# A nanobody interface with nuclear receptor 2C2-associated protein

The starting design is a 119-residue nanobody modelled against nuclear receptor 2C2-associated protein.

Target sequence: MSLIELHEPIIKVSSTYQRDVKNFGKQFMTDNDDETCWNSDQGSPQSILINFEENEVCPKTLICMFQGGFAGKECEIKGFINDTWETITEFYPEDSNNLQSFPLNMTEVCSKFKIIFKSSTDFYGRIIIYKLDLQE

Starting nanobody: QVQLVESGGGLVQAGGSLRLSCTASGRTDGIAQYAWFRQAPGKEREFLATVPVLHGGTYYMDSVKGRFTISRDKGKNTVYLQMDSLKPEDTAVYYCTAQVSGTTSELYWGQGTQVTVSS

The nanobody sits mainly on target loops. Its CDR1 residue Gln33 packs against target Phe70 and hydrogen-bonds to Asp122 and Arg126. CDR2 reaches target Tyr17, Cys37, Gln42, Gln67, Phe70 and Tyr130, while CDR3 meets Gly68, Asp95 and Thr121. Framework Phe47 rests on target Tyr124.

All structures and outcomes here are computational predictions, not laboratory measurements. Numbering runs sequentially along each chain rather than following an antibody scheme. Each variant is built on and compared with the baseline, the best design up to that point.

## CDR2 and the Asp95 contact

Y59G removes a CDR2 ring that packs against target Gln42. Predicted binding is essentially unchanged, and the mutation is set aside. Gly59 only grazes target Tyr124 and Arg126. Binder Gln33 loses its hydrogen bond to Arg126 but gains contacts with target Gly69 and Phe123, and binder Ala35 also meets Phe123, so losses and gains may cancel.

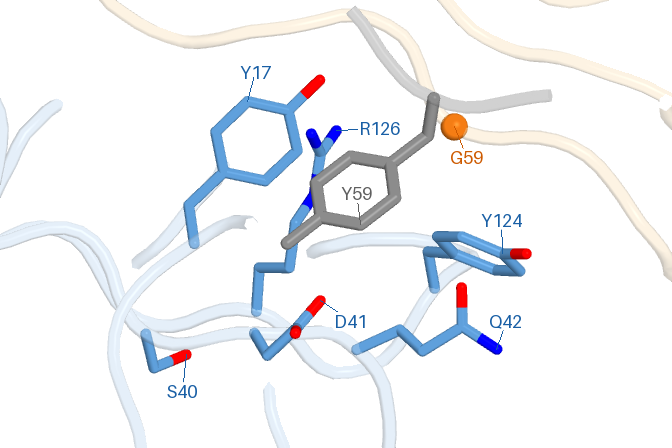
Y59G near target Gln42, Tyr124 and Arg126, with the old side chain gray, the new one orange and target residues blue. Only one of the repeated predictions is pictured each time, with dashes for its possible hydrogen bonds; the text counts only contacts that most of the models share.

H55F and T58P are made together in CDR2. His55 packs on target Cys37 and Tyr130, and the backbones at 55 and 58 hydrogen-bond to target Gln67 and Tyr17, respectively. The pair is predicted to strengthen binding and becomes the baseline. Phe55 lies against target Phe24 and Cys37, and both backbone bonds survive, though binder Gln33 loses its bond to Arg126. Nonpolar packing by phenylalanine or loop stiffening by proline could be responsible.

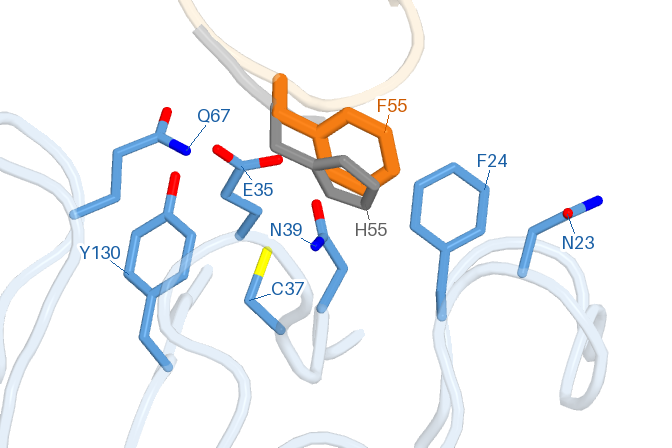
H55F among target Phe24, Cys37, Gln67 and Tyr130.

S105T adds a methyl group to a CDR3 serine that hydrogen-bonds to target Asp95. The prediction hardly moves, so serine stays. Threonine makes the same bond, suggesting that either hydroxyl serves.

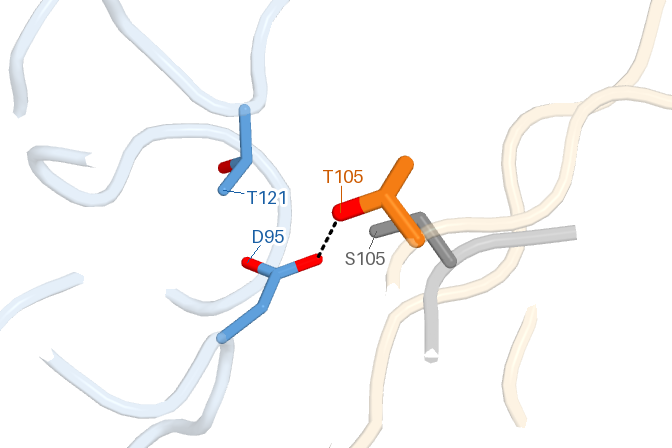
S105T beside target Asp95 and Thr121.

G56I places a branched side chain in CDR2, where glycine lightly brushes target Phe24, Asn39 and Arg126. A large predicted loss follows. The variant has no reliable bound pose, perhaps because isoleucine crowds the site or restricts a backbone shape that glycine allows.

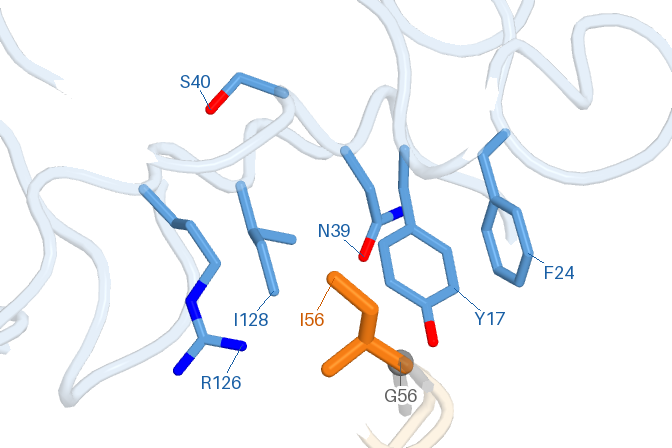
G56I near target Phe24, Asn39 and Arg126.

P52L replaces the CDR2 proline resting on target Phe70. It is neutral for predicted binding and is not retained. Leucine keeps that packing and reaches target Arg126, while target Asp95 trades its hydrogen bond with binder Ser105 for one with the Gly102 backbone. Either nonpolar residue appears able to cover the aromatic ring.

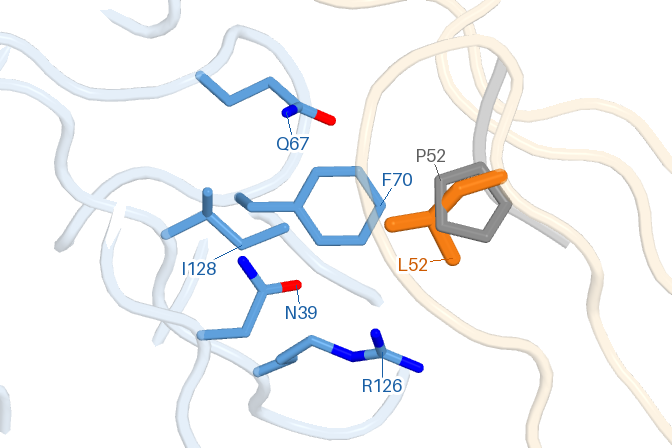
P52L beside target Phe70 and Arg126.

G57Y and S105I alter a CDR2 glycine whose backbone hydrogen-bonds to target Arg126 and the serine bonded to target Asp95. Together they are predicted to weaken binding greatly, and the pose becomes uncertain. Tyrosine may not fit the loop, and isoleucine lacks a hydroxyl, but the two effects cannot be separated.

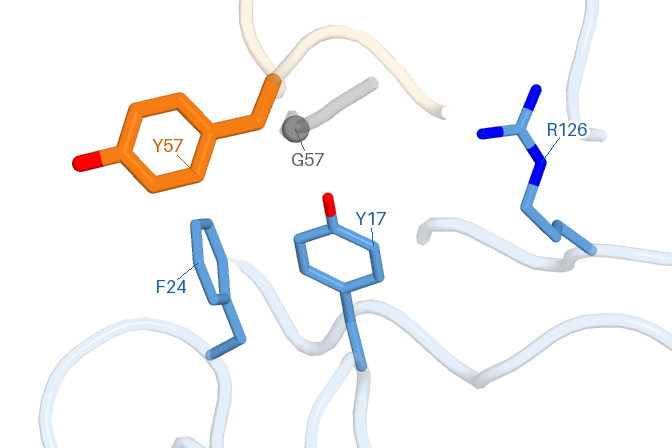
G57Y near target Tyr17, Phe24 and Arg126.

## The Phe70 and Arg126 surface

P52N and F55N put amides where the binder covers target Phe70 and the Phe24–Cys37 patch. Predicted binding falls sharply, with no dependable placement of the nanobody. Polar groups probably suit these nonpolar surfaces poorly, although either mutation could dominate.

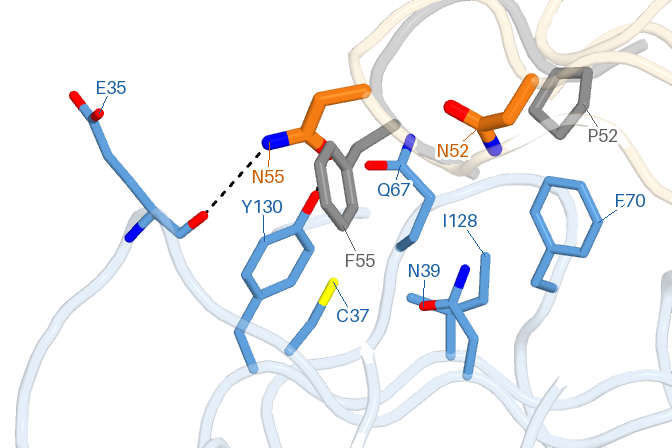
P52N and F55N near target Cys37, Gln67, Phe70 and Tyr130.

Q33L and P58W replace the glutamine that contacts target Phe70 and Asp122 and the proline whose backbone bonds to target Tyr17. The result is a large predicted loss and an unresolved binding mode. Leucine cannot hydrogen-bond to Asp122 through its side chain, and tryptophan may disturb CDR2; neither is tested alone.

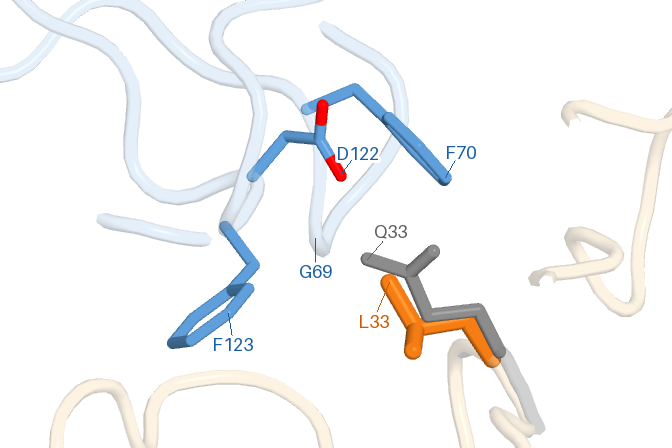
Q33L laid onto the earlier design's pose, near target Phe70, Asp122 and Phe123.

T50E introduces an acid at a CDR2 position that has no consistent contact with the target. It gives a predicted gain and joins the baseline. Glu50 forms a salt bridge with target Arg126, and binder Gln33 adds a hydrogen bond to the target Gly69 backbone. The new charge pair apparently outweighs any repulsion from nearby target Asp122.

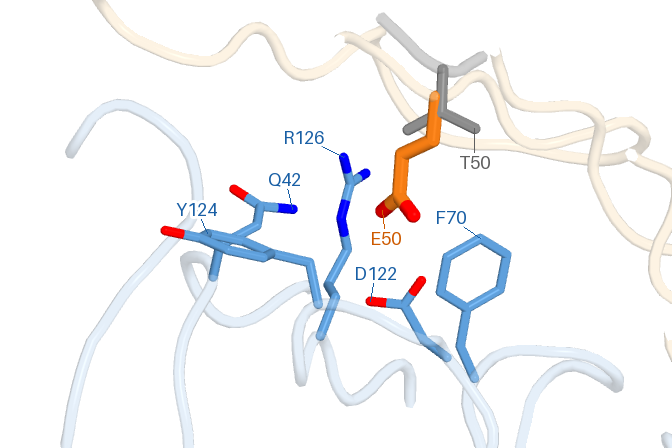
T50E near target Asp122, Tyr124 and Arg126.

Y59G is now made on this baseline, where the tyrosine packs against both Gln42 and Tyr124 of the target. This time it is predicted to strengthen binding and is carried forward. Gly59 again only skims Tyr124 and Arg126, but binder Glu50 now packs on Tyr124. Removing the ring may let the glutamate settle, a benefit unavailable when position 50 is threonine.

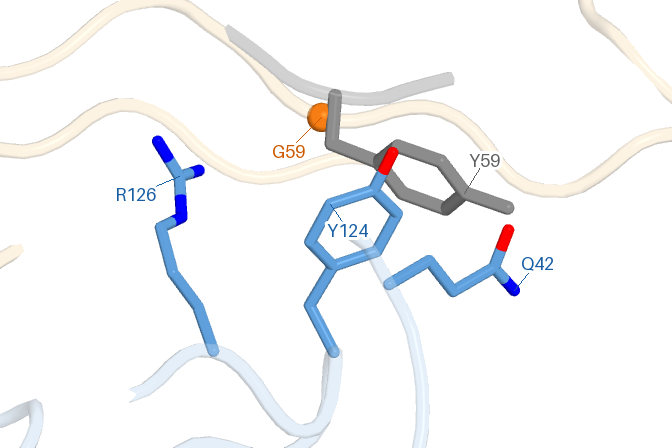
Y59G beside target Gln42, Tyr124 and Arg126.

## CDR2 side chains along Gln67 and Tyr124

L54T shortens a binder leucine that lies against target Gln67. No clear predicted change results, and leucine remains. Threonine makes only glancing contact with target Gln67 and Tyr130, so the leucine's packing seems to contribute little.

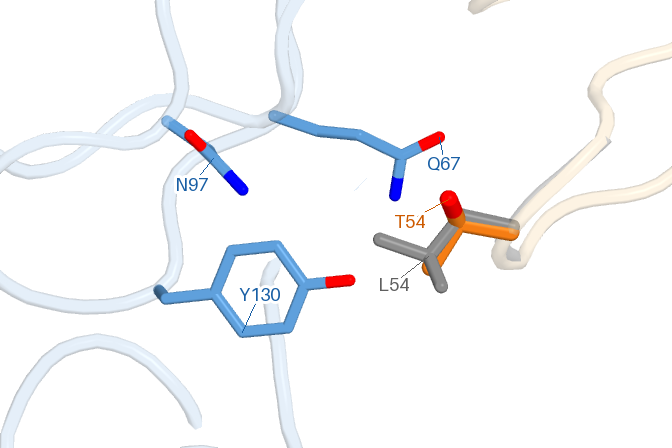
L54T near target Gln67, Asn97 and Tyr130.

G59A adds a methyl group where the binder's glycine just reaches target Tyr124 and Arg126. It is predicted to weaken binding, so glycine is kept. Alanine does pack on Tyr124, and the contacts alone do not explain the loss. With Glu50 present, this position may need glycine's flexibility or lack of bulk.

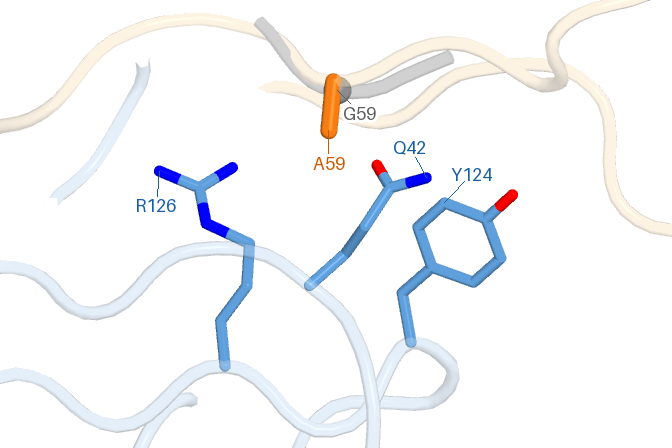
G59A beside target Gln42, Tyr124 and Arg126.

F55G strips away the binder ring covering target Phe24 and Cys37. The predicted loss is large. The backbone hydrogen bond to target Gln67 persists while the packing disappears, which points to the side chain as a major contributor.

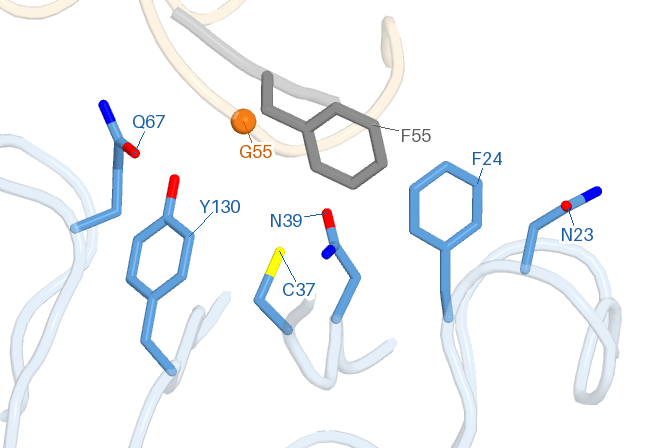
F55G among target Phe24, Cys37, Gln67 and Tyr130.

## Around Asp122 and Phe24

Q33R puts a positive charge in place of the glutamine touching target Phe70 and Asp122. Binding is predicted to weaken substantially. Arginine gains a salt bridge to Asp122, packing on target Phe123 and a hydrogen bond to the target Thr121 backbone. However, binder Gln99 loses its own bond to Thr121, and binder Ser101 and Thr103 lose their packing on target Asp95 and Glu94. The longer side chain seems to make its contacts at the expense of CDR3.

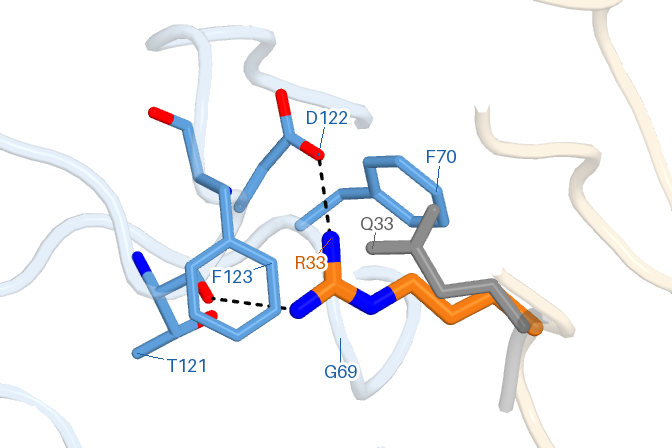
Q33R near target Phe70, Thr121, Asp122 and Phe123.

Q33I and E50W replace that same glutamine and the glutamate that meets target Arg126 and Tyr124. Predicted binding drops steeply, and no trustworthy pose emerges. The new side chains can supply neither the Asp122 hydrogen bond nor the Arg126 salt bridge, and tryptophan's bulk may add to the cost. Their separate effects are unknown.

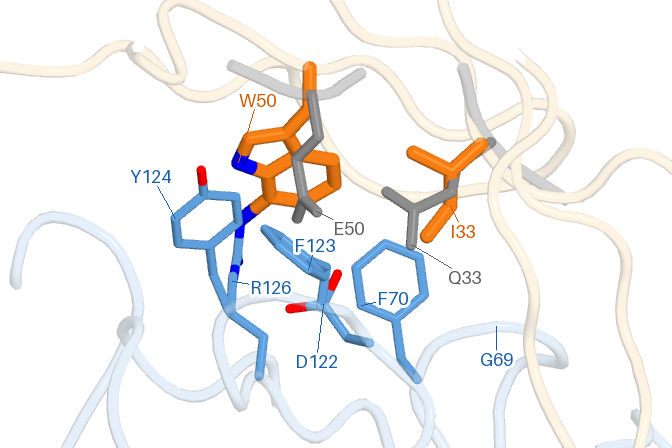
Q33I and E50W near target Phe70, Asp122, Tyr124 and Arg126.

F55M exchanges the ring on target Phe24 and Cys37 for a flexible nonpolar chain. The variant is predicted to bind about as well as the baseline, which keeps phenylalanine. Methionine packs on target Cys37 and Tyr130 and preserves the backbone bond to Gln67, suggesting that the site needs filling but does not require an aromatic ring.

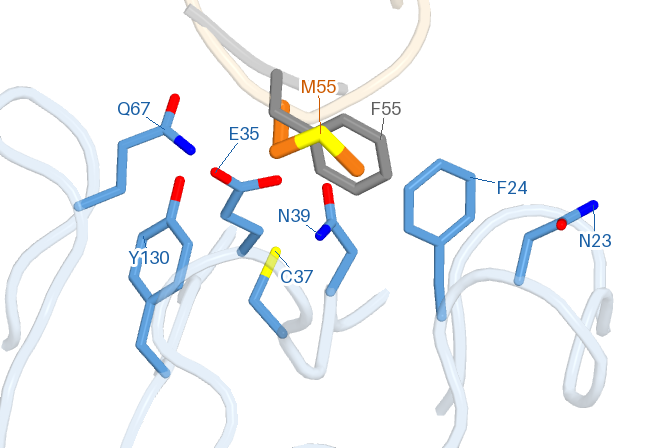
F55M among target Phe24, Cys37, Gln67 and Tyr130.

E50T and T103L change the binder's partner for target Arg126 and a CDR3 threonine resting on target Glu94. The combination brings a large predicted loss. Thr50 makes no lasting contact, whereas Leu103 still packs on Glu94. Given the earlier T50E result, the missing salt bridge is a likely cause, though leucine beside an acid may also contribute.

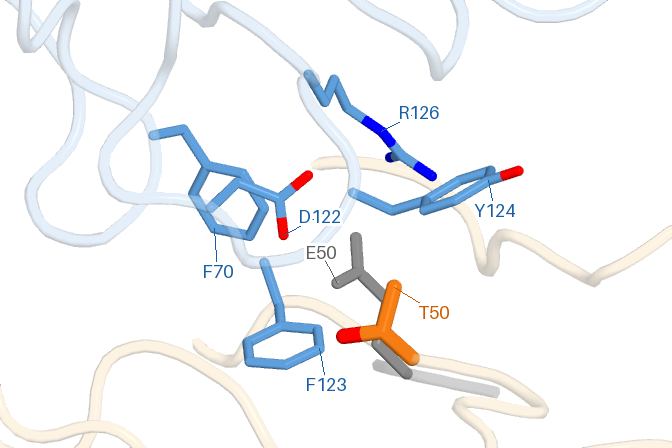
E50T near target Asp122, Tyr124 and Arg126.

G56K adds a long, charged side chain to the glycine bordering target Phe24, Asn39 and Arg126. It is predicted to weaken binding severely, leaving no credible pose. Repulsion from Arg126 is possible, but the similar result with isoleucine suggests a shared problem of space or backbone geometry.

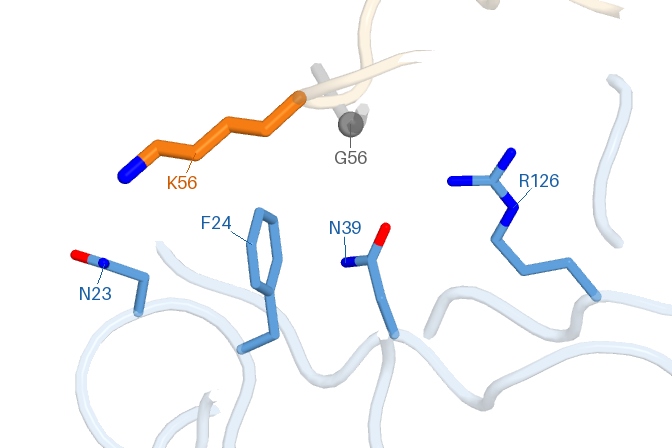
G56K laid onto the earlier design's pose, near target Phe24, Asn39 and Arg126.

## The final design and the target's preferences

The best design carries T50E, H55F, T58P and Y59G. Its interface is confidently modelled, and its predicted binding is far stronger than that of the starting design.

Final nanobody: QVQLVESGGGLVQAGGSLRLSCTASGRTDGIAQYAWFRQAPGKEREFLAEVPVLFGGPGYMDSVKGRFTISRDKGKNTVYLQMDSLKPEDTAVYYCTAQVSGTTSELYWGQGTQVTVSS

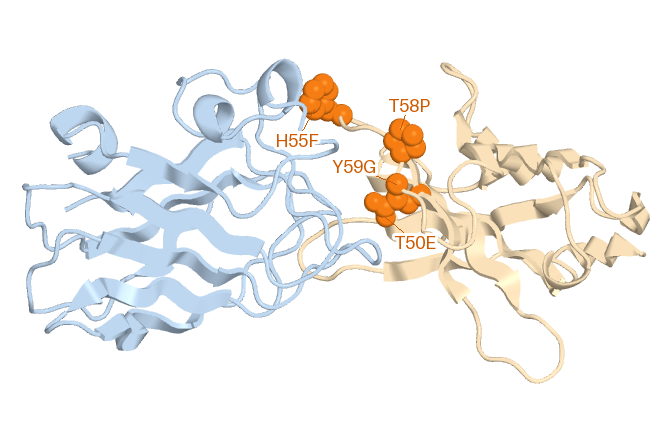
The final complex, with the target pale blue, the binder pale orange and side chains that differ from the start shown as orange spheres.

The predictions favor glutamate at binder position 50 to pair with target Arg126, accompanied by glycine at 59. Position 55 calls for a sizeable nonpolar side chain, phenylalanine or methionine, over target Cys37 and its neighbors. Target Phe70 accepts proline or leucine at 52, and glutamine at 33 bridges Phe70 and Asp122 while leaving CDR3 in place. Serine or threonine at 105 supplies a hydroxyl to target Asp95. Framework Phe37 and Phe47 and CDR3 Leu107 cover the target's Phe123–Tyr124 surface, although none is varied.

The predictions disfavor adding a side chain at binder position 56, restoring one at 59 alongside Glu50, removing the one at 55, and placing arginine at 33. Bulk at 57 or 58 and asparagine at 52 or 55 are also suspect, but that evidence comes only from paired mutations.